The target is a MerR family transcriptional regulator from Candidatus Methanollivieraceae, or possibly one domain of it: MFIRKRSSYPILKVEWEGERLISMQELSFRCKLHPEVIEHYVELDLISPIKYGEKGYLFRESAVDKVRIIQRLRRDLGVNLISAGIILDLLDEIDELKKEVSRLRKMR

The starting binder was a 122-residue nanobody: QVQLAESGGGLVQAGGSLRLSCAASGRTLSNYKLGWFRQAPGKERDFVAGIKGIRGSTYYADSVKGRFTITRDNYKNTLYLQMDSLKPEDTAVYYCKGSFLFISLGQREIVWGQGTLVTVSS

Co-folded model of the target and the binder:
């Protein structure tokens, strides 16, 4: 299921935590990956849909960034997908820690 | 194999509270991510709340933020969802999802529970 641009009345207006949700087709188009590759990324939990349904998967817009990081890790470091997933998890943890340090510094 | 078992669903009046549990059993992992999804009749299975990372960072769907609280007990491998100020639109089957990484084996398993029904009457 893909939401076609301007041909669908319910164009994606679903938001989650201030982010637009994007379809698998949009993610496929923006990352230049076949939808089956993106589905495989979902199966490995490299990216996680916000909605699962008969209309397909909807993702946070930030999923584009995660897919591009995976592509760079595979291209530049030659890692397999499982290793890329571990690296993504560690990068997420680092980002959360940086945010916490910033909050603590503002509370001095 | 890892298995997830939800419990704590039931019938409750609007404005009431319920606490859901999701126990992980089978192979225990050092690293895992857990979350809750829900599916109302005739609707898609939607994200509700998740918890991940060493610090246990939490995130919520806008529709439940401020009313639901997700927590994780890593010692028991159990995920909880405290649901307060329940509304009829919260009526759904609630599913636990786990992502379990076996680093030494280079494997990842995504597991869904069987679901637990929550009915909120007006």
């Amino acid at each position: 299921m893909f939401i076609r641009k301007r041909s669908s009345y319910p164009i994606l207006k679903v938001e989650w935590e201030g982010e637009r949700l994007i379809s698998m087709q949009e993610l496929s188009f923006r990352c230049k990956l076949h939808p089956e590759v993106i589905e495989h990324y979902v199966e490995l939990d490299l990216i996680s849909p916000i909605k699962y349904g008969e209309k397909g998967y909807l993702f946070r817009e930030s999923a584009v960034d995660k897919v591009r990081i995976i592509q760079r890790l595979r291209r530049d470091l030659g890692v397999n997908l499982i290793s890329a997933g571990i690296i993504l998890d560690l990068l997420d943890e680092i980002d959360e820690l940086k945010k916490e340090v910033s909050r603590l510094r503002k509370m001095r | 194999q890892v298995q997830l078992a939800e419990s704590g669903g039931g019938l409750v009046q609007a404005g009431g509270s319920l606490r859901l549990s999701c126990a992980a059993s089978g192979r225990t992992l050092s690293n895992y991510k857990l979350g809750w999804f829900r599916q109302a009749p005739g609707k898609e299975r939607d994200f509700v709340a998740g918890i991940k990372g060493i610090r246990g960072s939490t995130y919520y769907a806008d529709s439940v933020k401020g009313r639901f609280t997700i927590t994780r007990d890593n010692y028991k491998n159990t995920l909880y969802l405290q649901m307060d100020s329940l509304k009829p639109e919260d009526t759904a089957v609630y599913y636990c999802k786990g992502s379990f990484l076996f680093i030494s084996l280079g494997q990842r398993e995504i597991v869904w529970g069987q679901g637990t029904l929550v009915t909120v009457s007006s």

The site was largely acidic. Target Asp45 lay in a loop, Asp89, Glu93, Glu96 and Glu100 in helix alongside hydrophobic Ile82, Ile86 and Leu97, and Ile50 to Gly53 formed a strand. The nanobody's framework met the strand, its CDR1 and CDR3 gathered around Asp45, and its CDR2 reached toward Glu93.

Every structure and outcome here came from computational prediction, and nothing was measured at the bench. Each step made changes to the incumbent, the best nanobody up to that point, and was judged against it. Numbering is sequential along each chain, with no antibody scheme applied.

## Step 1: CDR3

Leu101Phe and Gly106Ser together were predicted to weaken binding. The phenylalanine kept the leucine's contact with target Ile86 and extended to Ile82, which position 106 only grazed before and after. Nothing in these contacts explained the decline, and the starting design remained the incumbent.

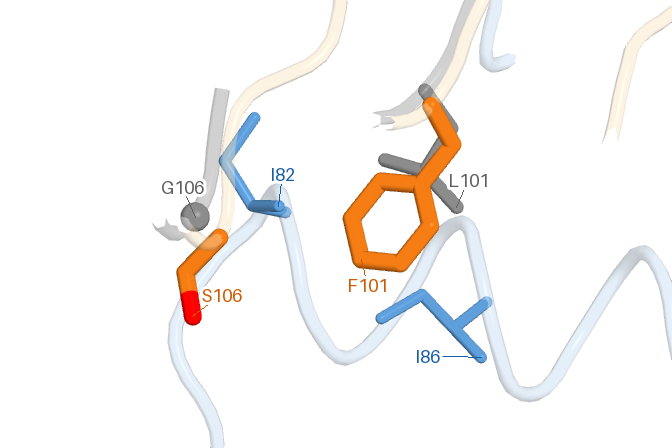
Leu101Phe and Gly106Ser beside target Ile82 and Ile86, with old side chains gray, new ones orange and target residues blue. In every panel, a dashed line is a polar contact in that particular model; the text follows the consensus of the predictions, so the two can differ.

## Step 2: CDR2 and CDR3

With Gly53Ser and Gln107Leu, the nanobody was predicted to bind more tightly. Neither new residue did much directly: Ser53 brushed target Asp89, and Leu107 brushed Ile82. However, binder Lys52 traded target Asp92 for Glu96 and left the vicinity of target Lys66, while binder Ile54 gained packing on Leu90. Relief of the lysine–lysine repulsion may have helped, although binder Arg55 lost its salt bridge to Glu100. Both changes were carried forward.

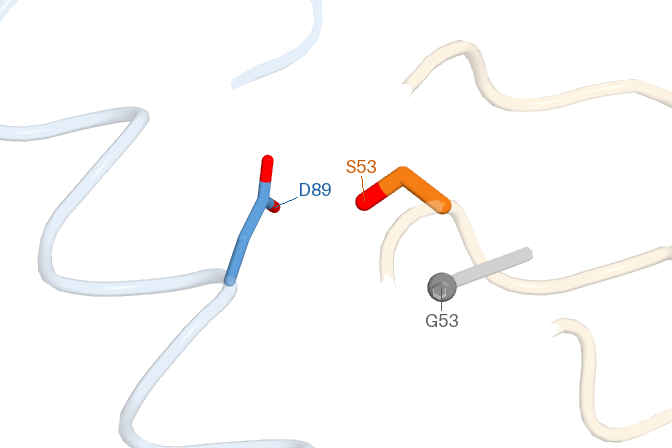
Gly53Ser near target Asp89, with the old binder laid onto the new pose.

## Step 3: CDR2 and CDR3

Ile54Arg, Arg55Leu and Ile110Val left predicted binding about the same. The salt bridge to target Glu93 passed from position 55 to the new Arg54, while Leu55 lay against target Glu93, Glu96 and Leu97. Val110 kept target Asp45 but no longer reached Glu43. Charge and hydrophobic bulk had effectively swapped places in CDR2, and the incumbent stayed.

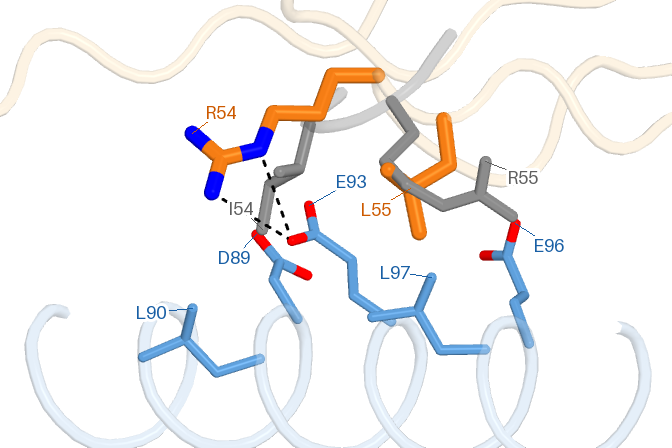
Arg55Leu and Ile54Arg with target Asp89, Leu90, Glu93, Glu96 and Leu97.

## Step 4: Positions 54 and 110

Ile54Arg and Ile110Val, this time with Arg55 retained, gave weaker predicted binding. Arg54 again paired with target Glu93 but gave up the isoleucine's packing on Asp89 and Leu90, and Val110 again lost Glu43. Since only Leu55 distinguished the previous variant from this one, it apparently compensated there, perhaps by restoring hydrophobic surface or avoiding adjacent arginines. Neither change was kept.

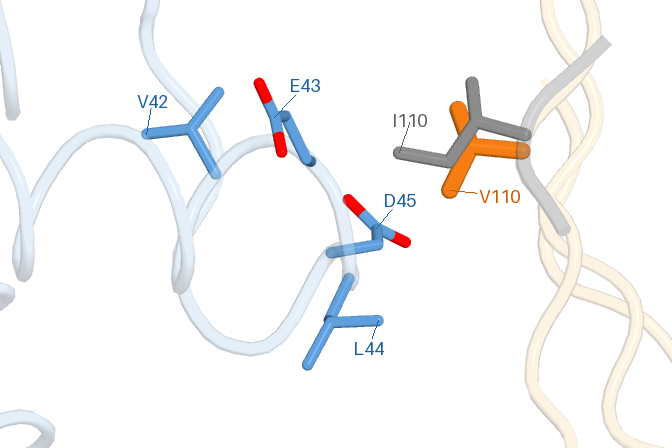
Ile110Val beside target Val42, Glu43, Leu44 and Asp45.

## Step 5: CDR2 and CDR3

The combination of Ser53Leu, Glu109Leu and Ile110Val was expected to be a stronger binder, and became the incumbent. Leu53 had no stable partner, Leu109 just reached target Glu43, and Val110 rested on Asp45. Elsewhere, binder Tyr32 gained a hydrogen bond to Asp45 and Lys52 a salt bridge to Glu93, while Lys33 let go of Asp89. Removing a glutamate near an acidic surface plausibly helped, but no change was isolated.

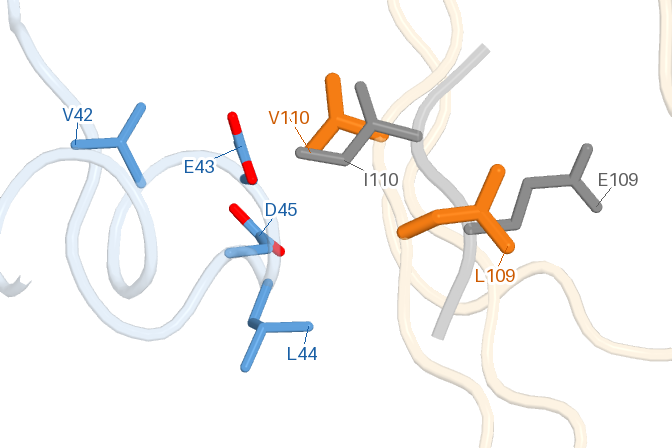
Ile110Val and Glu109Leu beside target Val42, Glu43, Leu44 and Asp45.

## Step 6: Positions 59, 102 and 109

Predicted binding was stronger after Tyr59Asp, Phe102Ser and Leu109Tyr. Binder Tyr59 had hydrogen-bonded to target Glu96; the aspartate instead formed a salt bridge with target Arg60, and binder Ser57 took over Glu96. Binder Lys97 also regained a salt bridge with target Asp45. Position 102 stayed clear of the target and 109 remained marginal, so the new charge pairing was the most visible explanation, though unproven. All three changes entered the incumbent.

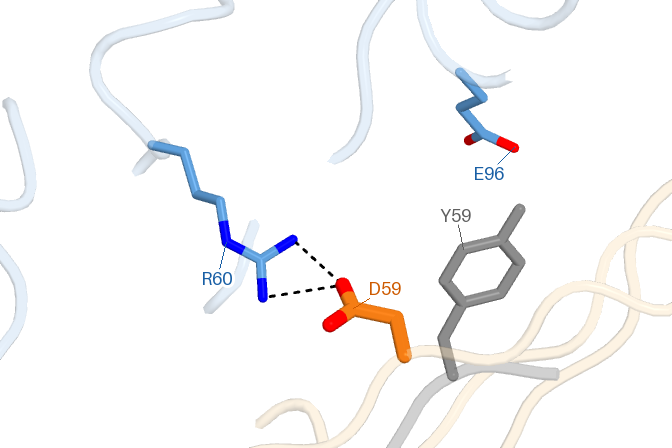
Tyr59Asp with target Arg60 and Glu96.

## Step 7: CDR1 and CDR3

Tyr32His, Lys33Arg and Tyr109Asn made the nanobody less likely to bind, by the model. His32 lost the tyrosine's hydrogen bond to target Asp45, and Arg33 paired with Asp89 where the lysine had paired with Asp45. Asn109 remained peripheral. CDR1 had thus released Asp45, a likely cost even with its positive charge preserved. The changes were discarded.

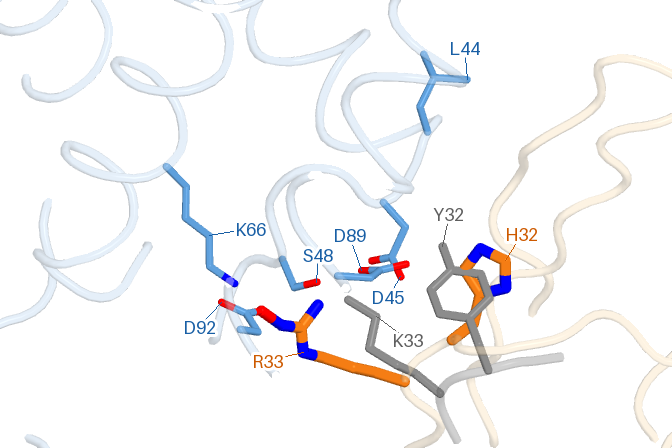
Lys33Arg and Tyr32His near target Asp45 and Asp89.

## Step 8: CDR2 and CDR3

A variant with Ser57His, Asp59Tyr and Lys97Ile was predicted to bind worse and was dropped. Isoleucine could supply neither binder Lys97's salt bridge to target Asp45 nor its hydrogen bond to target Tyr52. The restored Tyr59 returned to target Glu96 at the expense of the Arg60 pairing, and His57 scarcely met Glu96. Either lost salt bridge could have mattered.

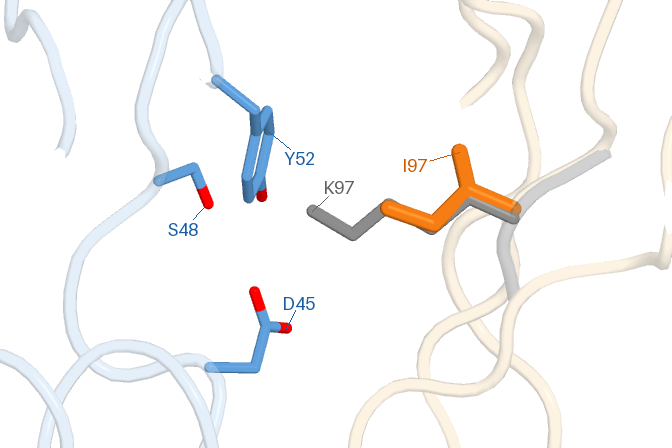
Lys97Ile with target Asp45, Ser48 and Tyr52.

## Step 9: Positions 55, 57 and 108

Arg55Gly, Ser57Tyr and Arg108Lys lowered predicted affinity, leaving the incumbent in place. Glycine surrendered Arg55's salt bridges to target Glu93, Glu96 and Glu100, and Tyr57 offered packing in place of a hydrogen bond to Glu96. Lys108 still hydrogen-bonded to the backbone of target Leu44 and Asp45, but lost the Asp89 salt bridge and the packing on Leu44 and Leu46. Both arginine sites were left less engaged.

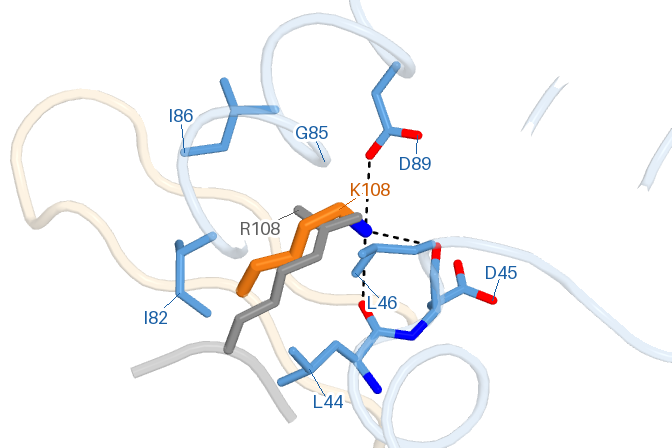
Arg108Lys among target Leu44, Asp45, Leu46, Ile82, Gly85 and Asp89.

## Step 10: Positions 52, 103 and 108

The model expected a far weaker binder from Lys52Pro, Ile103Val and Arg108Tyr. Proline abolished binder Lys52's salt bridges to target Glu93 and Glu96, and the shorter Val103 hardly reached Ile86. Tyr108 packed on target Leu44 and Ile82 but reproduced none of the arginine's polar contacts. The damage was too widespread to assign to one change, and none was kept.

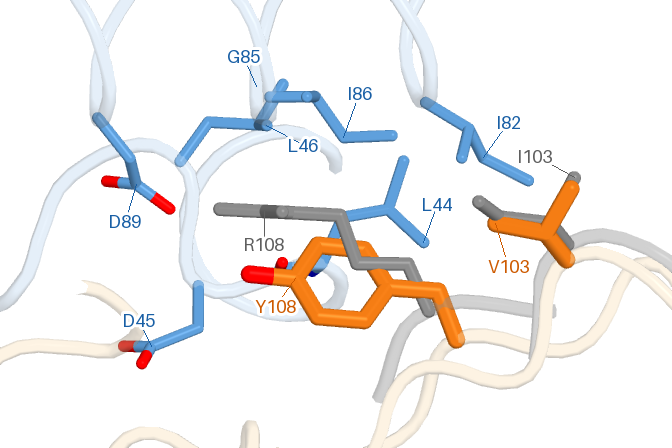
Arg108Tyr and Ile103Val with target Leu44, Asp45, Ile82, Ile86 and Asp89.

## Step 11: CDR1 and CDR3

Pairing Tyr32Glu with Arg108Tyr was predicted to make binding much weaker. Glu32 lost the tyrosine's hold on target Asp45 and Asp89, as might be expected of an acid facing acids. Tyr108 lay on target Ile82 and Ile86, again without polar contacts. Both large declines so far shared Arg108Tyr, which implicated it without isolating it. The incumbent stood.

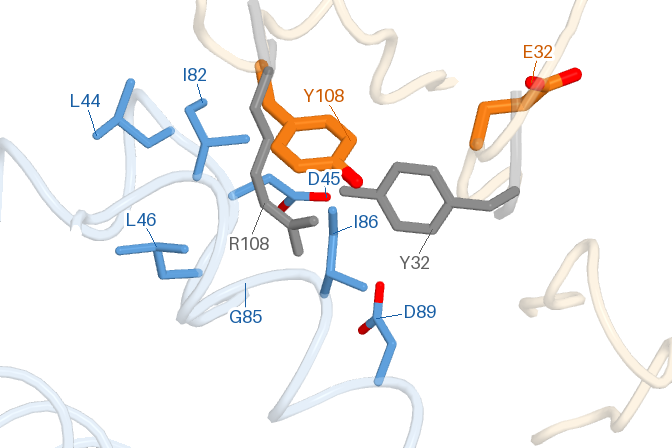
Arg108Tyr and Tyr32Glu with target Leu44, Asp45, Ile82, Ile86 and Asp89.

## Step 12: All three CDRs

Lys33Phe, Arg55Thr and Arg108Leu left the nanobody far less likely to bind, by the model. The complex could not be placed reliably, so the new contacts were unknown. The old residues had all formed salt bridges, to target Asp45, the helical glutamates and Asp89 respectively, and removing them together presumably cost too much charge complementarity. The variant was set aside.

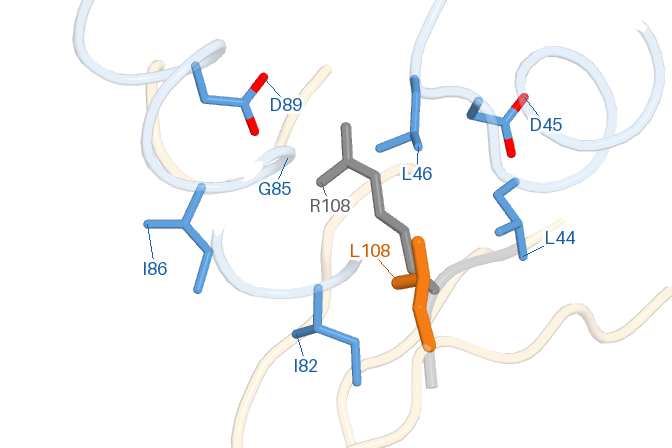
Arg108Leu with target Leu44, Asp45, Ile82 and Asp89.

## Step 13: Positions 52, 99 and 108

Lys52Arg, Ser99Thr and Arg108Lys, though chemically conservative, were predicted to bind more weakly. Arg52 held target Glu93 but not Glu96, which also lost its bonds to binder Arg55 and Ser57. Thr99 preserved the serine's contacts with Asp45. Lys108 kept the arginine's polar partners this time but packed only on Ile82, suggesting that shape mattered as well as charge. These changes were not retained.

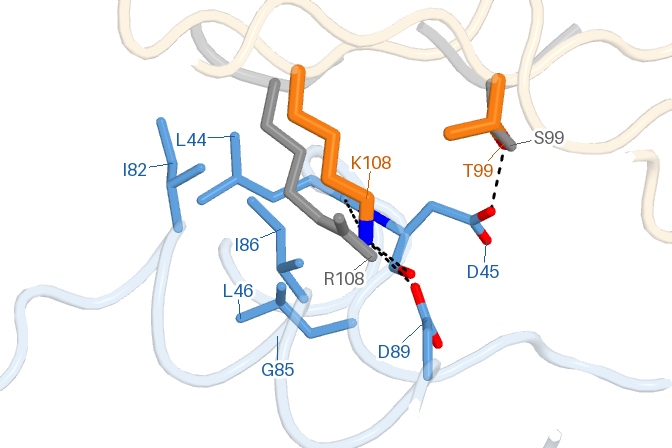
Arg108Lys and Ser99Thr with target Leu44, Asp45, Ile82 and Asp89.

## Step 14: CDR3

Predicted binding fell steeply with Lys97Gly, Ser99Asn and Gly106Val. No trustworthy arrangement of the complex emerged. Binder Lys97 and Ser99 had both bonded to target Asp45, so disturbing them together was a plausible cause, although valine in place of flexible Gly106 might also have altered the loop. The incumbent was unchanged.

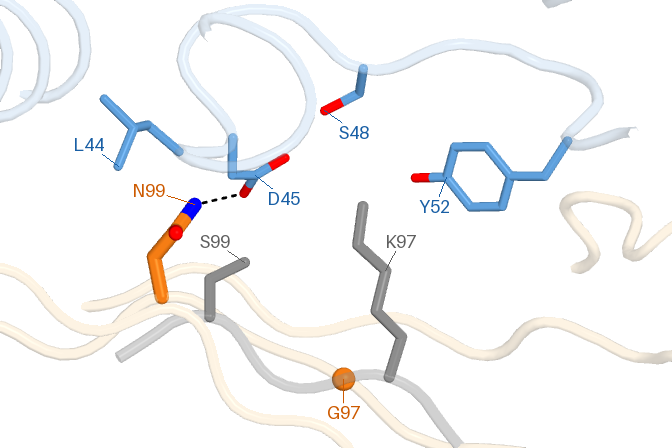
Ser99Asn and Lys97Gly with target Asp45, Ser48 and Tyr52.

## Step 15: CDR2 and CDR3

Arg55Val, Ser99Leu and Ser104Leu produced a design predicted to bind worse. Val55 kept the packing on target Leu97 and made a backbone hydrogen bond to Glu93, but could form no salt bridges. Leu99 sat against target Asp45 without the serine's hydrogen bond, and position 104 remained out of contact. Nonpolar groups probably served these carboxylates poorly, and the variant went no further.

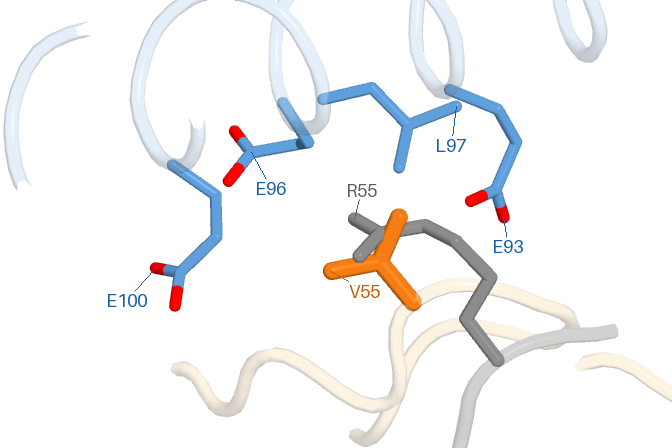
Arg55Val facing target Glu93, Glu96, Leu97 and Glu100.

## Step 16: Positions 99 and 101

With Ser99Glu and Leu101Val, the design was expected to be a much weaker binder. Glu99 replaced a hydrogen bond to target Asp45 with a negative charge close to both Asp45 and Asp89, while Val101 made only glancing contact with Ile86, where leucine had packed. Repulsion was the likeliest culprit, perhaps compounded by looser packing. Neither change was adopted.

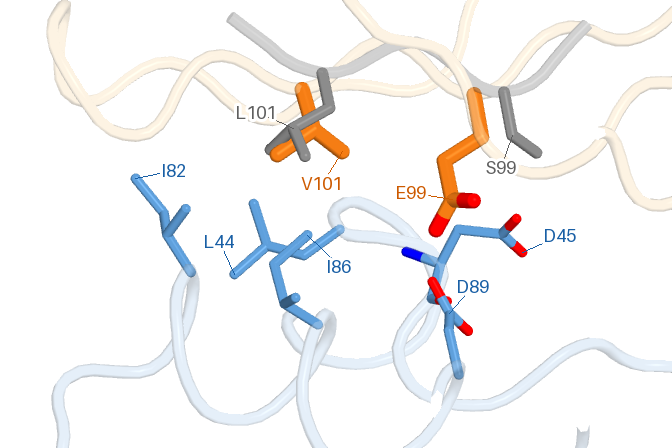
Ser99Glu and Leu101Val with target Asp45, Ile82, Ile86 and Asp89.

## Step 17: CDR3

Ile103Asn, Arg108Pro and Tyr109Thr gave weaker predicted binding, and the incumbent held. Asn103 withdrew from target Ile86 and Thr109 from Glu43. Pro108 retained packing on target Leu44 and Ile82 but lost the arginine's hydrogen bonds and salt bridge. Those losses fitted a decline, but did not explain why it was milder than in the Tyr108 variants.

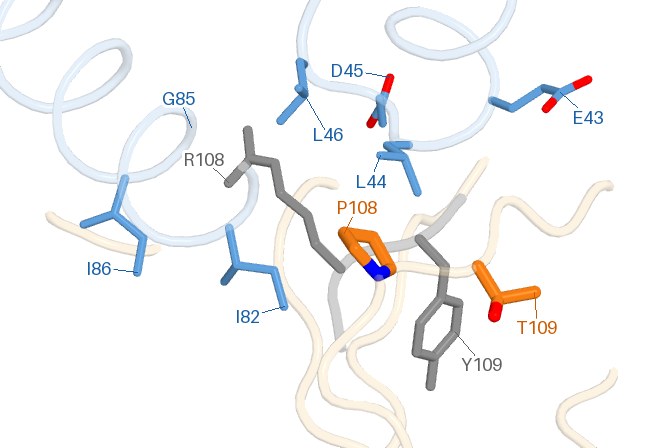
Arg108Pro and Tyr109Thr with target Glu43, Leu44, Asp45 and Ile82.

## Step 18: CDR2 and CDR3

The nanobody carrying Ile54His, Arg55Tyr and Ser99Leu was predicted to bind more weakly. His54 packed on target Glu93 as isoleucine had. Tyr55 covered target Leu97 and hydrogen-bonded to Glu100, probably a poor return for the arginine's salt bridges. Leu99 again forfeited the hydrogen bond to Asp45. None of the changes was carried forward.

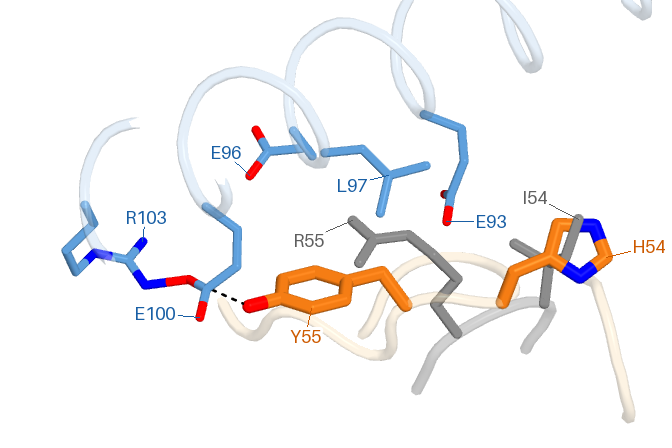
Arg55Tyr and Ile54His with target Glu93, Glu96, Leu97 and Glu100.

## Step 19: Positions 99 and 108

Ser99His with Arg108Ile was far less likely to bind, by the model, and was rejected. The predicted complex was too uncertain to show new contacts. Binder Ser99 had hydrogen-bonded to target Asp45 and Arg108 to the backbone there, so a bulky ring and a nonpolar side chain may have disrupted that shared anchorage.

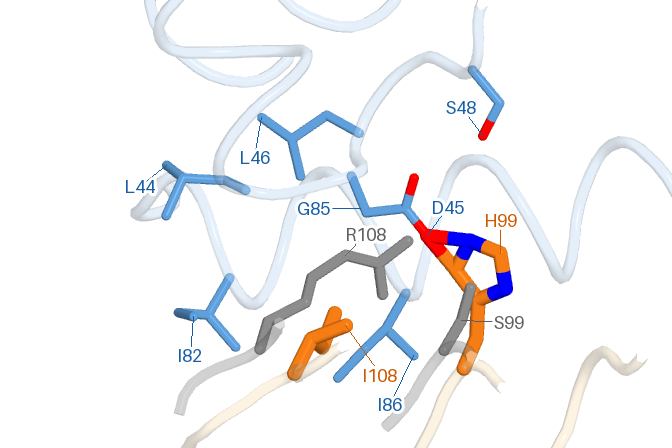
Arg108Ile and Ser99His with target Leu44, Asp45, Leu46 and Ile82.

## What the target wants

The best design was the incumbent from step 6: QVQLAESGGGLVQAGGSLRLSCAASGRTLSNYKLGWFRQAPGKERDFVAGIKLIRGSTDYADSVKGRFTITRDNYKNTLYLQMDSLKPEDTAVYYCKGSFLSISLGLRYVVWGQGTLVTVSS

It differed from the start by Gly53Leu, Tyr59Asp, Phe102Ser, Gln107Leu, Glu109Tyr and Ile110Val, and was predicted to bind far better, with a confidently modelled interface.

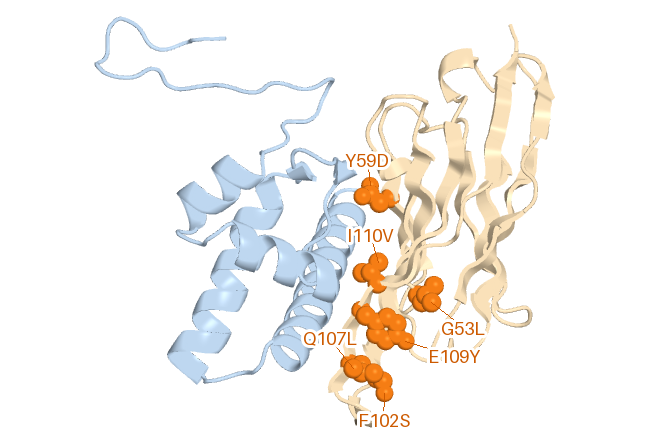
The whole final complex, with the target pale blue, the binder pale orange and side chains that differ from the start as orange spheres.

The predictions favored surrounding target Asp45 with cations and hydrogen-bond donors: binder Tyr32, Lys33, Lys97 and a small Ser99. They also favored arginine at 108, which combined hydrogen bonds to the target backbone, a salt bridge to Asp89 and packing on the neighboring hydrophobic residues. Every variant replacing Ser99 or Arg108 fared worse, though always with other changes present.

In CDR2, the model preferred Lys52 and Arg55 against the helical glutamates, with Ser57 on target Glu96, although leucine at 55 was tolerated in one earlier variant. An acid suited position 59, opposite target Arg60. Binder Leu101 and Ile103 supplied hydrophobic cover for target Ile86. The framework, never varied, paired with the target strand through the backbone of Arg45 and Phe47, while Phe37 and Trp112 packed on target Tyr52.

By these predictions, a binder should avoid acids near target Asp45 and Asp89, larger side chains at 99, smaller ones at 101 and 103, and the loss of several basic residues at once.